The target is a DUF982 domain-containing protein from Rhizobium.

Target sequence: MIQQNRAGFEPLVLVVPGEQTYRRVASLRQAAEALLIAWPSDDGEEYMDAVKTCFDAMQGKLTAVEARAAFVRAAVEAGLPIIAMVASAGEIDSRGPERRFRR

Starting antibody Fv, numbered sequentially along each chain: VH: QVQLVQSGAEVKKPGASVKVSCKASGYTFTDYFIHWVRQAPGQGLEWMGWIFPGDGETNYAQKFQGRVTMTRDTSISTAYMELSRLRSDDTAVYYCARIAVFNDPDDGNTGDYWGQGTLVTVSS VL: DIQMTQSPSSLSASVGDRVTITCRASQSVGSALNWYQQKPGKAPKLLIYAASNLDSGVPSRFSGSGSGTDFTLTISSLQPEDFATYYCQQLLSRPHTFGQGTKVEIK

The predicted pose of the binder on its target:
């Protein structure tokens, strides 16, 4: 149950305002910390949904994948860019539009 | 495993400054917020602010804005809190902490960890 | 700032008693609430995170409930080692304020 919730949080990088500072978010804990401790506002509709969804995922009521999706919507609402990590060799098949950054 | 070790007690006069250190070990220092919380003798806990060591970003409670500076040195995994223009009502134990919003029992890196506290006494 | 008000400020109870401590927020904090235990001369220790989740290694006699503005910490059967001061903390908004504390004394 807990393992299932954690396994679904694919890593992302949040670009923090000001200088191009990058903050890695790769777990429910890191998402919750970004939302609760360091988010630029605390009253957006997507922000509130992401907070609730992260807590529901911590309790096993939702998956980490669902919490991550809610987190991304909150970042878009707040104007915070997100960079998704792309698998190198053996790239996982992806059929939808997505933003990818390589090093 | 995770450990936060603070500098020793200090006695200061009003008007001086104090700088308390908090050395972290057992985890990736740059990945977790460090909070500073103080407690006056016989009183409750008071949140002062945080620093994110990965980028140096800080946020201070308005009460301390202008008097507190939180910094870090990532080469020695150490956070610092400096409080200036000390008054007698700044006498307190100062804690550094990794405050948990989530704790996974199967991952020790998600837990709540506090330093041992640093007593700062401000007296004439 | 979100104000956190605990009740009672102190209480005395006997071993085996059920103890209830409340924490009220001046505005909703959802489930973003932690409970801590602090013994004299020691740093606080997390008991409950996210209003109702027991931290690892905390005895099952401790439980948390509530959401929004009203929260409760319950000790189902008080033990001698539970003599301490208990604090709630909200984590939704900065500053991340604490309640003023509840001192539990064992008769």
């Amino acid at each position: 149950m807990i393992q299932q919730n954690r396994a679904g949080f694919e890593p992302l990088v949040l670009v923090v305002p000001g200088e191009q500072t990058y903050r890695r978010v790769a777990s429910l804990r890191q998402a919750a910390e970004a939302l609760l401790i360091a988010w630029p506002s605390d009253d957006g509709e997507e922000y509130m949904d992401a907070v609730k969804t992260c807590f529901d995922a911590m309790q096993g009521k939702l998956t980490a994948v669902e919490a991550r999706a809610a987190f991304v919507r909150a970042a878009v609402e707040a104007g915070l860019p997100i960079i998704a990590m792309v698998a190198s060799a053996g790239e996982i098949d992806s059929r939808g539009p997505e933003r990818r950054f390589r090093r | 495993q995770v450990q936060l070790v603070q500098s020793g007690a200090e006695v200061k006069k009003p008007g001086a400054s104090v700088k308390v250190s908090c050395k972290a070990s057992g985890y990736t220092f740059t990945d977790y917020f460090i909070h500073w919380v103080r407690q006056a003798p016989g009183q409750g806990l008071e949140w002062m602010g945080w620093i994110f060591p990965g980028d140096g970003e800080t946020n201070y409670a308005q009460k301390f804005q202008g008097r507190v500076t939180m910094t870090r040195d990532t080469s020695i995994s150490t956070a610092y809190m400096e409080l200036s223009r000390l008054r007698s009502d700044d006498t307190a134990v100062y804690y550094c902490a990794r405050i948990a919003v989530f704790n996974d029992p199967d991952d020790g890196n998600t837990g709540d960890y506090w330093g041992q506290g640093t007593l700062v006494t401000v007296s004439s | 700032d979100i104000q956190m008000t605990q009740s009672p400020s102190s209480l005395s109870a006997s071993v085996g008693d059920r103890v209830t401590i409340t924490c009220r927020a001046s505005q909703s904090v959802g489930s973003a609430l932690n409970w801590y235990q602090q013994k004299p001369g020691k740093a606080p220790k997390l008991l409950i995170y996210a209003a109702s989740n027991l931290d690892s290694g905390v005895p099952s006699r401790f439980s948390g409930s509530g959401s929004g503005t009203d929260f409760t910490l319950t000790i189902s059967s008080l033990q001698p080692e539970d003599f301490a001061t208990y604090y709630c903390q909200q984590l939704l908004s900065r500053p991340h304020t604490f309640g003023q504390g509840t001192k539990v004394e064992i008769k």

All structures and binding effects here are computed predictions, not experimental measurements.

Heavy-chain p.Glu57Gln/p.Phe102Pro replaces a glutamate that forms a salt bridge with target Arg23 and a phenylalanine that rests against target Arg29 and Met58. Does it reduce binding? Yes, predicted binding falls. The variant cannot be placed reliably on the target; the lost charge, the lost ring or proline's constraint on the loop could each be responsible.

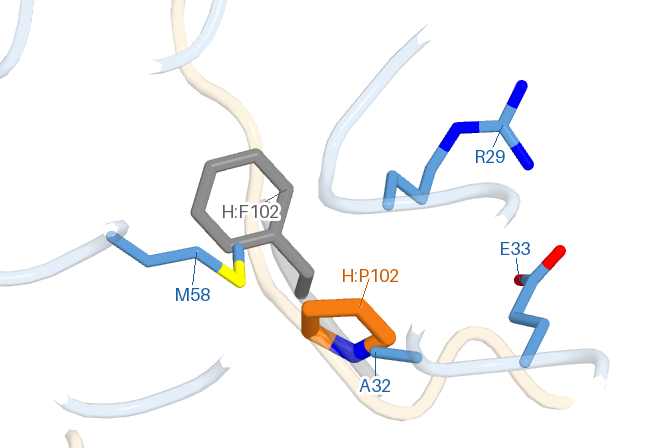
Heavy-chain p.Phe102Pro is shown with target Arg29, Ala32, Glu33 and Met58, with the old side chain gray, the new one orange and target residues blue. Throughout, dashed lines are the polar contacts of just the one model drawn; the text goes by what most predictions agree on, which may be fewer bonds.

Heavy-chain Arg98, at the base of CDR-H3, has no lasting contact with the target. Should you prioritize p.Arg98Lys when choosing binders to make? No, predicted binding falls sharply, and no dependable complex emerges. Since lysine keeps the charge, arginine's shape and hydrogen bonding may be what supports the loop.

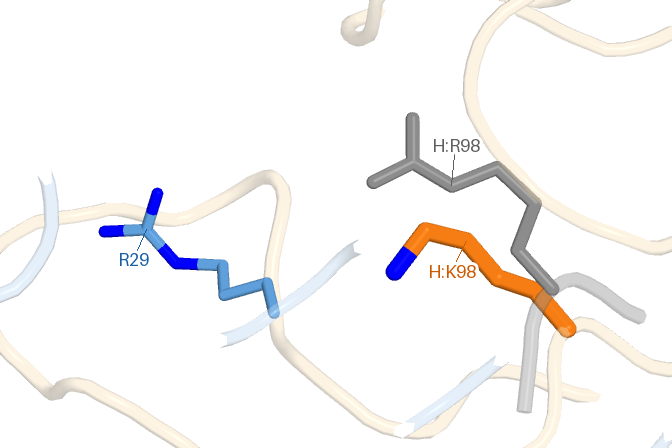
Heavy-chain p.Arg98Lys is shown with target Arg29.

Light-chain Ser31, in CDR-L1, also lacks a steady target partner. Would you class binding after p.Ser31Phe as increased, decreased or unchanged? Essentially unchanged, the prediction says. The ring meets target Val51, Lys52 and Phe55, while heavy-chain Thr110 leaves target Arg29. Gain and loss may cancel, and the starting design remains the running best.

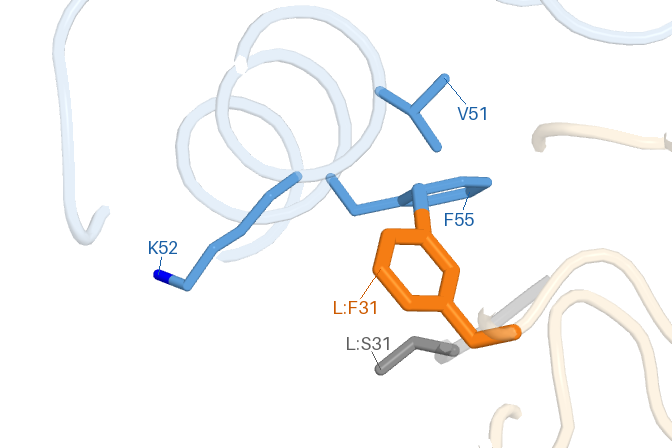
Light-chain p.Ser31Phe is shown with target Val51, Lys52 and Phe55.

Heavy-chain Phe52, in CDR-H2, lies against target Arg23. Does p.Phe52Glu undermine what the running best does well? Yes, severely in the model, which finds no convincing binding arrangement. An acid looks like a natural partner for arginine, but heavy-chain Asp55 and Glu57 already fill that role. The ring probably supplies a flat surface that another charge cannot replace.

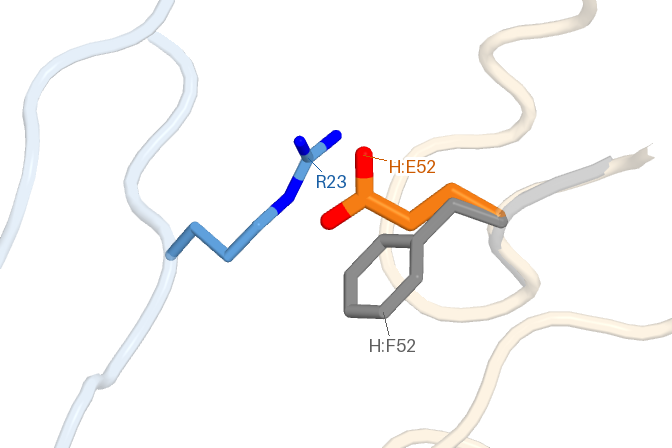
Heavy-chain p.Phe52Glu is overlaid on the earlier design's pose, with target Arg23.

Light-chain Ala32, in CDR-L1, only grazes target Leu36. After p.Ala32Phe, does the antibody bind more or less avidly? Apparently neither; predicted binding looks unchanged. The ring reaches target Leu36 and Val51, but heavy-chain Val101 loses target Ala32 and Glu33, and heavy-chain Phe102 loses target Arg29. The added bulk seems to trade one contact for another, and it is not kept.

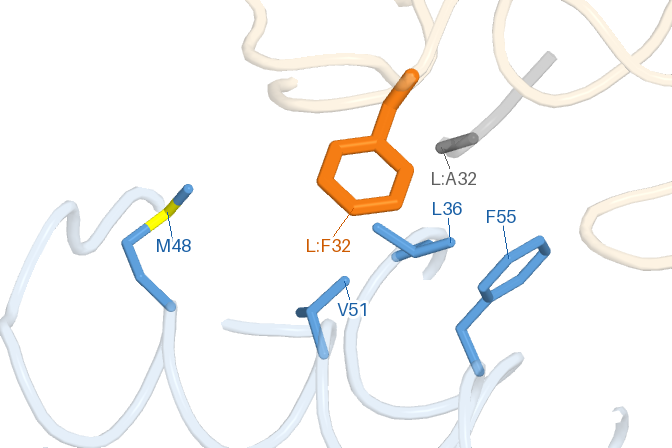
Light-chain p.Ala32Phe is shown with target Leu36, Met48, Val51 and Phe55.

Light-chain p.Ser93Tyr/p.Arg94Leu alters CDR-L3. The serine hydrogen-bonds to target Asp42, while the arginine bonds to the backbone of target Ile37 and Trp39 and touches Ala38. Does the pair reduce binding? Yes, computed binding drops steeply, leaving the geometry uncertain. Leucine's side chain cannot donate those hydrogen bonds, a plausible cause, though the bulky tyrosine may contribute.

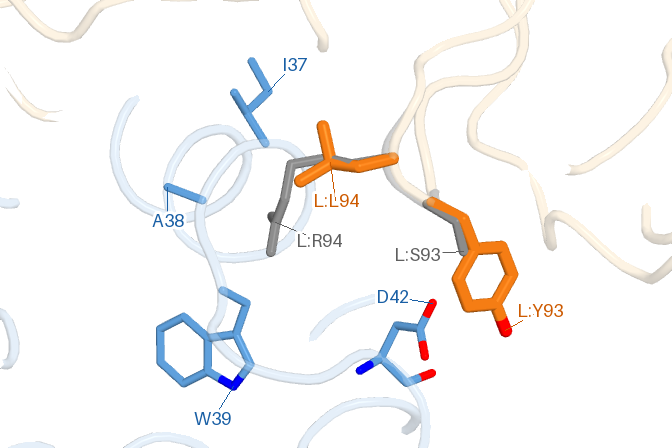
Light-chain p.Ser93Tyr/p.Arg94Leu is overlaid on the earlier design's pose, with target Ile37, Ala38, Trp39 and Asp42.

Heavy-chain p.Ile99Asp/light-chain p.Leu91Val changes CDR-H3 and CDR-L3 residues that just brush target Ile37 and Leu36, respectively. Does this variant deserve priority? No, expected binding is far weaker, with no trustworthy placement. Burying a charge beside this hydrophobic patch could be costly, and the shorter valine might loosen packing; their effects cannot be separated.

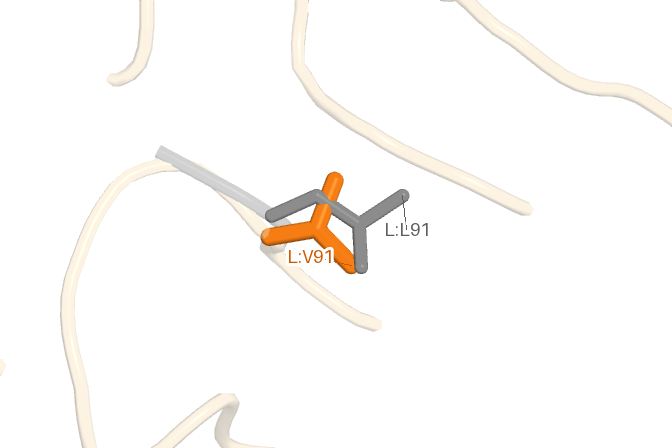
Light-chain p.Leu91Val is overlaid on the earlier design's pose, with no target residue close enough to draw.

Heavy-chain p.Phe52Ile swaps the ring against target Arg23 for a branched hydrophobic side chain. Is binding increased, decreased or unchanged? Greatly decreased, by prediction, and the new contacts cannot be read reliably. With both glutamate and isoleucine faring badly, this position probably needs an aromatic face, which can attract arginine's positive charge.

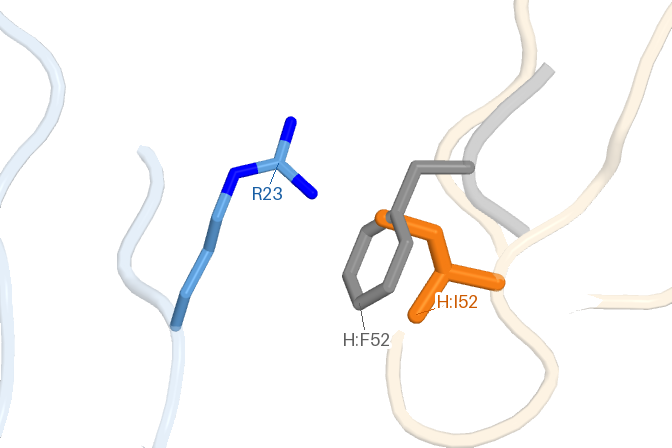
Heavy-chain p.Phe52Ile is shown with target Arg23.

Heavy-chain p.Asp107Glu/light-chain p.Ser93Arg replaces a CDR-H3 aspartate that skims target Arg6 and the serine bonded to target Asp42. Does it undermine the running best? No, it builds on it, improving predicted binding, and both mutations carry forward. The glutamate forms a salt bridge with target Arg29, while the arginine lies along target Asp42 and bonds to its backbone. Light-chain Leu92 also gains a backbone hydrogen bond to target Tyr47 and contact with Val51. Longer side chains reaching opposite charges may explain the gain.

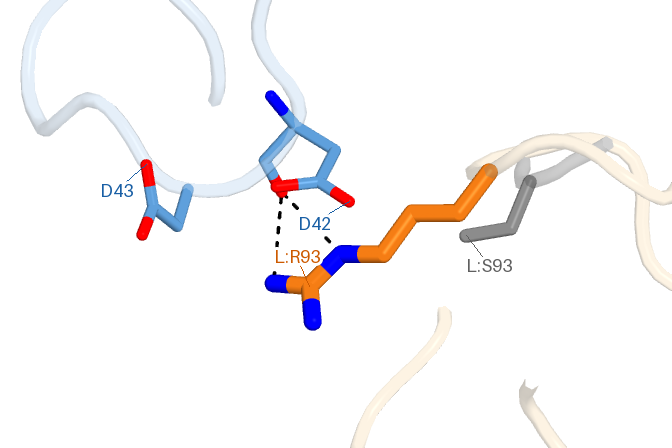
Light-chain p.Ser93Arg is shown with target Asp42 and Asp43.

Heavy-chain p.Asp55Tyr/p.Pro105Gly removes a CDR-H2 aspartate that touches target Thr21 and pairs with Arg23, plus a CDR-H3 proline that scarcely meets target Arg6. Does the antibody now bind more or less avidly? Far less avidly, the model suggests, without settling on a complex. Losing the salt bridge, making the loop floppier, or both could account for this.

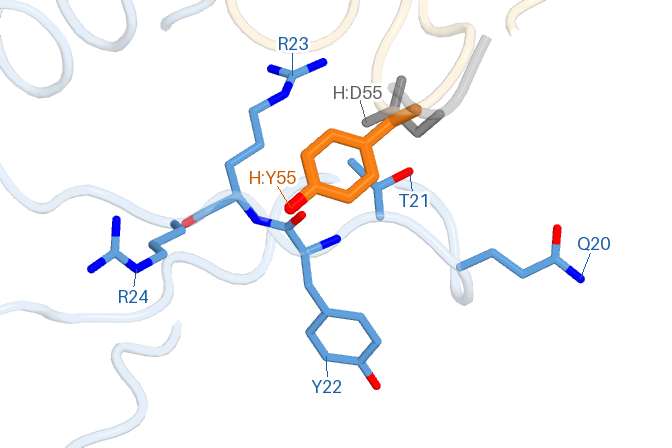
Heavy-chain p.Asp55Tyr is overlaid on the earlier design's pose, with target Gln20 through Arg24.

Heavy-chain Asp106 lightly touches target Gln3 and Arg6, as light-chain Leu91 does target Leu36 and Ile37. Does heavy-chain p.Asp106Leu/light-chain p.Leu91Phe reduce binding? No, predicted binding holds, and the running best stays. The new leucine only grazes target Gln3, while the ring settles against target Leu36 and Phe55. Light-chain Tyr49, Arg93 and Arg94 gain contacts with target Met58, Asp43 and Asp42, respectively. Why these additions bring no benefit is unclear.

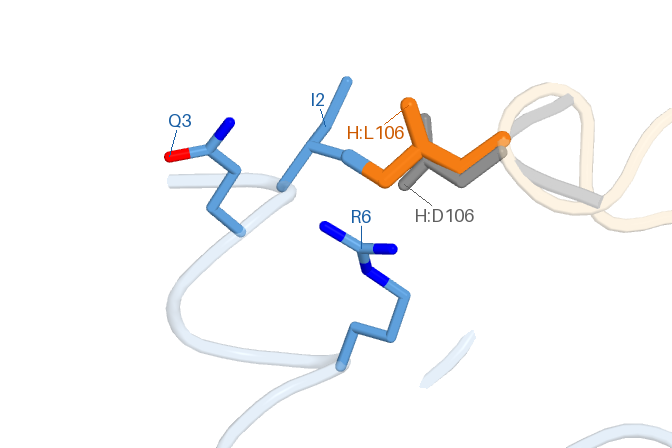
Heavy-chain p.Asp106Leu is shown with target Ile2, Gln3 and Arg6.

Light-chain p.Gly30Ile/p.His96Phe replaces a CDR-L1 glycine with no stable target contact and a CDR-L3 histidine that now only brushes target Leu36 and Ile37. Should you prioritize it? Yes, modelled binding rises, and both mutations join the running best. Isoleucine nestles among target Met48, Val51, Lys52 and Phe55, and phenylalanine presses on target Ile37, although light-chain Leu92 loses its bond to target Tyr47. Covering more hydrophobic surface probably helps, but neither mutation can take sole credit.

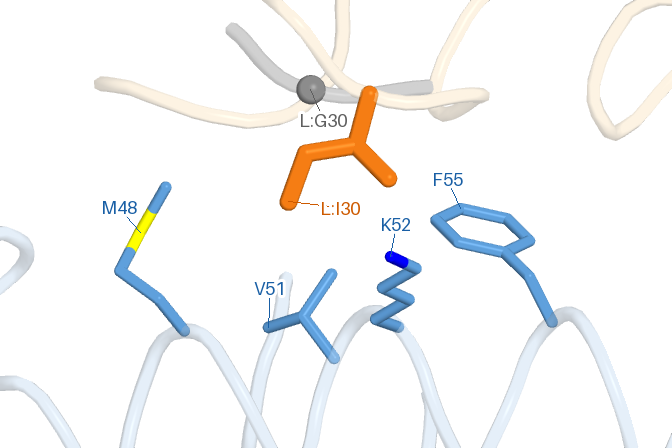
Light-chain p.Gly30Ile is shown with target Met48, Val51, Lys52 and Phe55.

Heavy-chain p.Glu107Asp shortens the acid paired with target Arg29, restoring the original residue. Would you call binding increased, decreased or unchanged? Decreased, as computed. The salt bridge survives, but heavy-chain Val101 and Thr110 lose target Ala32 and Arg29, respectively, while other contacts form, including light-chain Leu92's bond to target Tyr47. This isolates a benefit of glutamate, whose reach may allow the bridge with better surrounding packing.

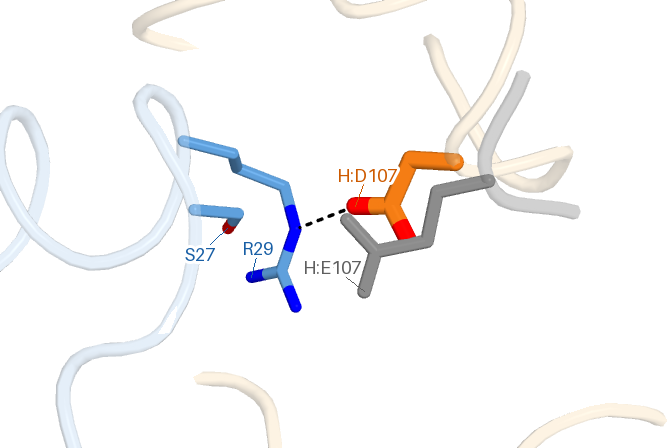
Heavy-chain p.Glu107Asp is shown with target Ser27 and Arg29.

Light-chain Ser31 now rests on target Phe55. Does p.Ser31Lys undermine what the running best does well? No, it strengthens predicted binding and is carried forward. Lysine keeps that contact but sits near target Lys61, a like charge that should repel it. Its flexible carbon chain may suit the aromatic surface, yet the contacts do not really explain the gain.

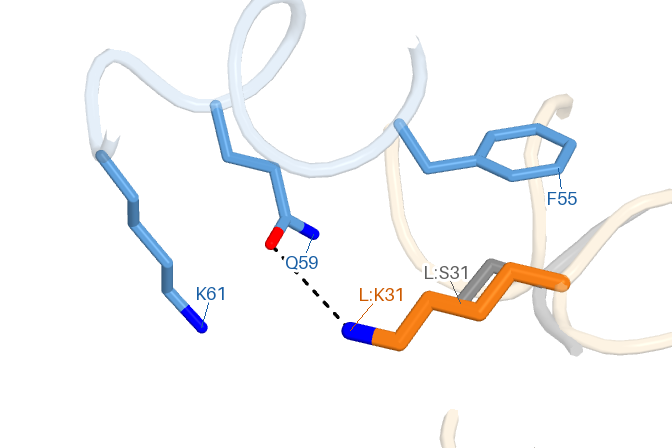
Light-chain p.Ser31Lys is shown with target Phe55, Gln59 and Lys61.

Light-chain Ile30 sits against a target helix at Met48, Val51, Lys52 and Phe55. After p.Ile30Trp, is binding more or less avid? Less avid, it seems from the prediction. Tryptophan touches the same residues, but heavy-chain contacts shift, with heavy-chain Phe102 exchanging target Leu28 and Arg29 for Ala32 and Leu36. The larger side chain may nudge the antibody out of its preferred fit.

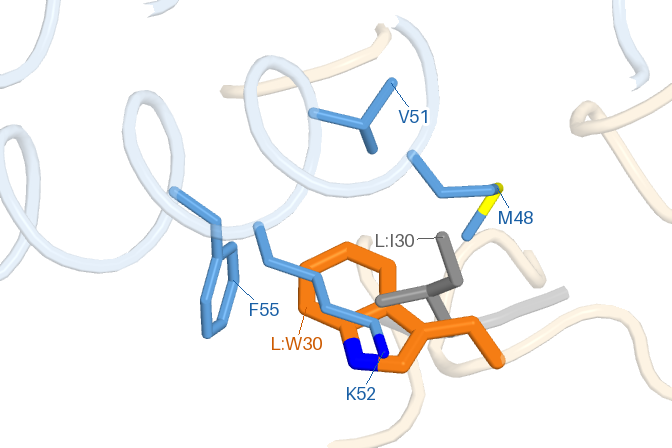
Light-chain p.Ile30Trp is shown with target Met48, Val51, Lys52 and Phe55.

Heavy-chain p.Asp106Gly/light-chain p.Lys31Ser removes an aspartate that skims target Gln4 and the lysine lying on target Phe55 near Lys61. Does it reduce binding? Yes, expected binding declines. Glycine makes no lasting contact, and serine still touches target Phe55. The result agrees with lysine's earlier advantage, though extra loop flexibility from glycine could also matter.

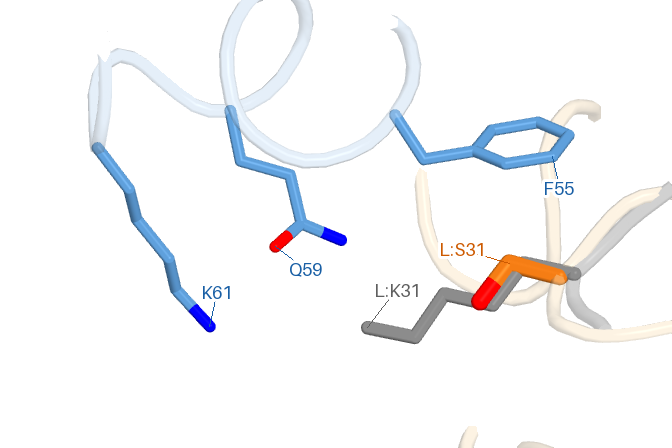
Light-chain p.Lys31Ser is shown with target Phe55, Gln59 and Lys61.

Heavy-chain p.His35Leu/light-chain p.Arg93Lys replaces a CDR-H1 histidine touching target Ile37 and an arginine holding target Asp42 through packing, a backbone hydrogen bond and a salt bridge. Is it one to prioritize? No, predicted binding falls. Lysine preserves those interactions, whereas leucine loses steady contact with the target. That makes the histidine's loss the likelier cause, although it is not tested alone.

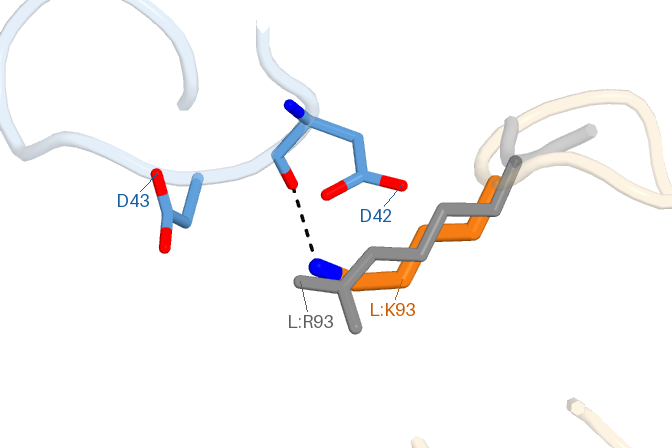
Light-chain p.Arg93Lys is shown with target Asp42 and Asp43.

The best design overall combines heavy-chain p.Asp107Glu with light-chain p.Gly30Ile/p.Ser31Lys/p.Ser93Arg/p.His96Phe. It is predicted to bind far better than the starting design, with a confidently modelled interface.

Final sequence: VH: QVQLVQSGAEVKKPGASVKVSCKASGYTFTDYFIHWVRQAPGQGLEWMGWIFPGDGETNYAQKFQGRVTMTRDTSISTAYMELSRLRSDDTAVYYCARIAVFNDPDEGNTGDYWGQGTLVTVSS VL: DIQMTQSPSSLSASVGDRVTITCRASQSVIKALNWYQQKPGKAPKLLIYAASNLDSGVPSRFSGSGSGTDFTLTISSLQPEDFATYYCQQLLRRPFTFGQGTKVEIK

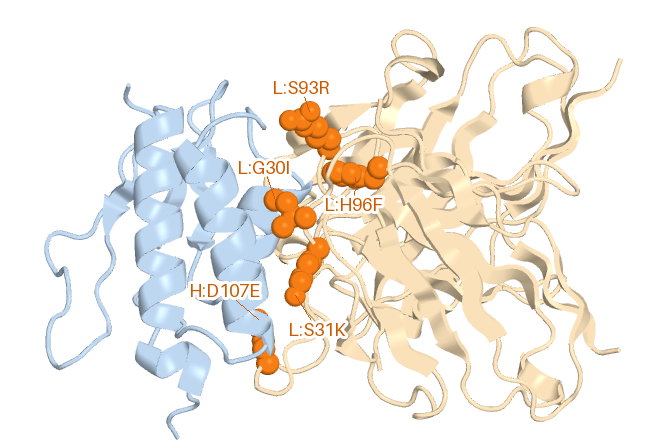
The whole final complex is shown with the target pale blue, the binder pale orange and side chains that differ from the start as orange spheres.

The predictions favor a binder with a largely hydrophobic center and matched charges around it. Heavy-chain Phe33, His35, Trp50 and Val101 and light-chain Phe96 surround target Ile37, whose backbone takes hydrogen bonds from heavy-chain Trp50 and light-chain Arg94. Target Arg23 is best served by an aromatic ring at heavy-chain 52, with acids at 55 and 57. Target Arg29 suits heavy-chain Phe102 and the longer acid, glutamate, at heavy-chain 107, while target Asp42 suits a long basic side chain at light-chain 93. Along the target helix from Met48 to Phe55, the favored pairing is isoleucine at light-chain 30 and lysine at 31.

The predictions argue against tryptophan at light-chain 30 and even a conservative swap of heavy-chain Arg98. Less directly, the paired mutations warn against an acid at heavy-chain 99, adding proline or glycine to CDR-H3, and giving up the hydrogen bonds of light-chain Arg94. Phenylalanine at light-chain 31, 32 or 91 adds contacts without a predicted gain in these variants, so a side chain's fit with the whole interface appears to matter more than how much it touches.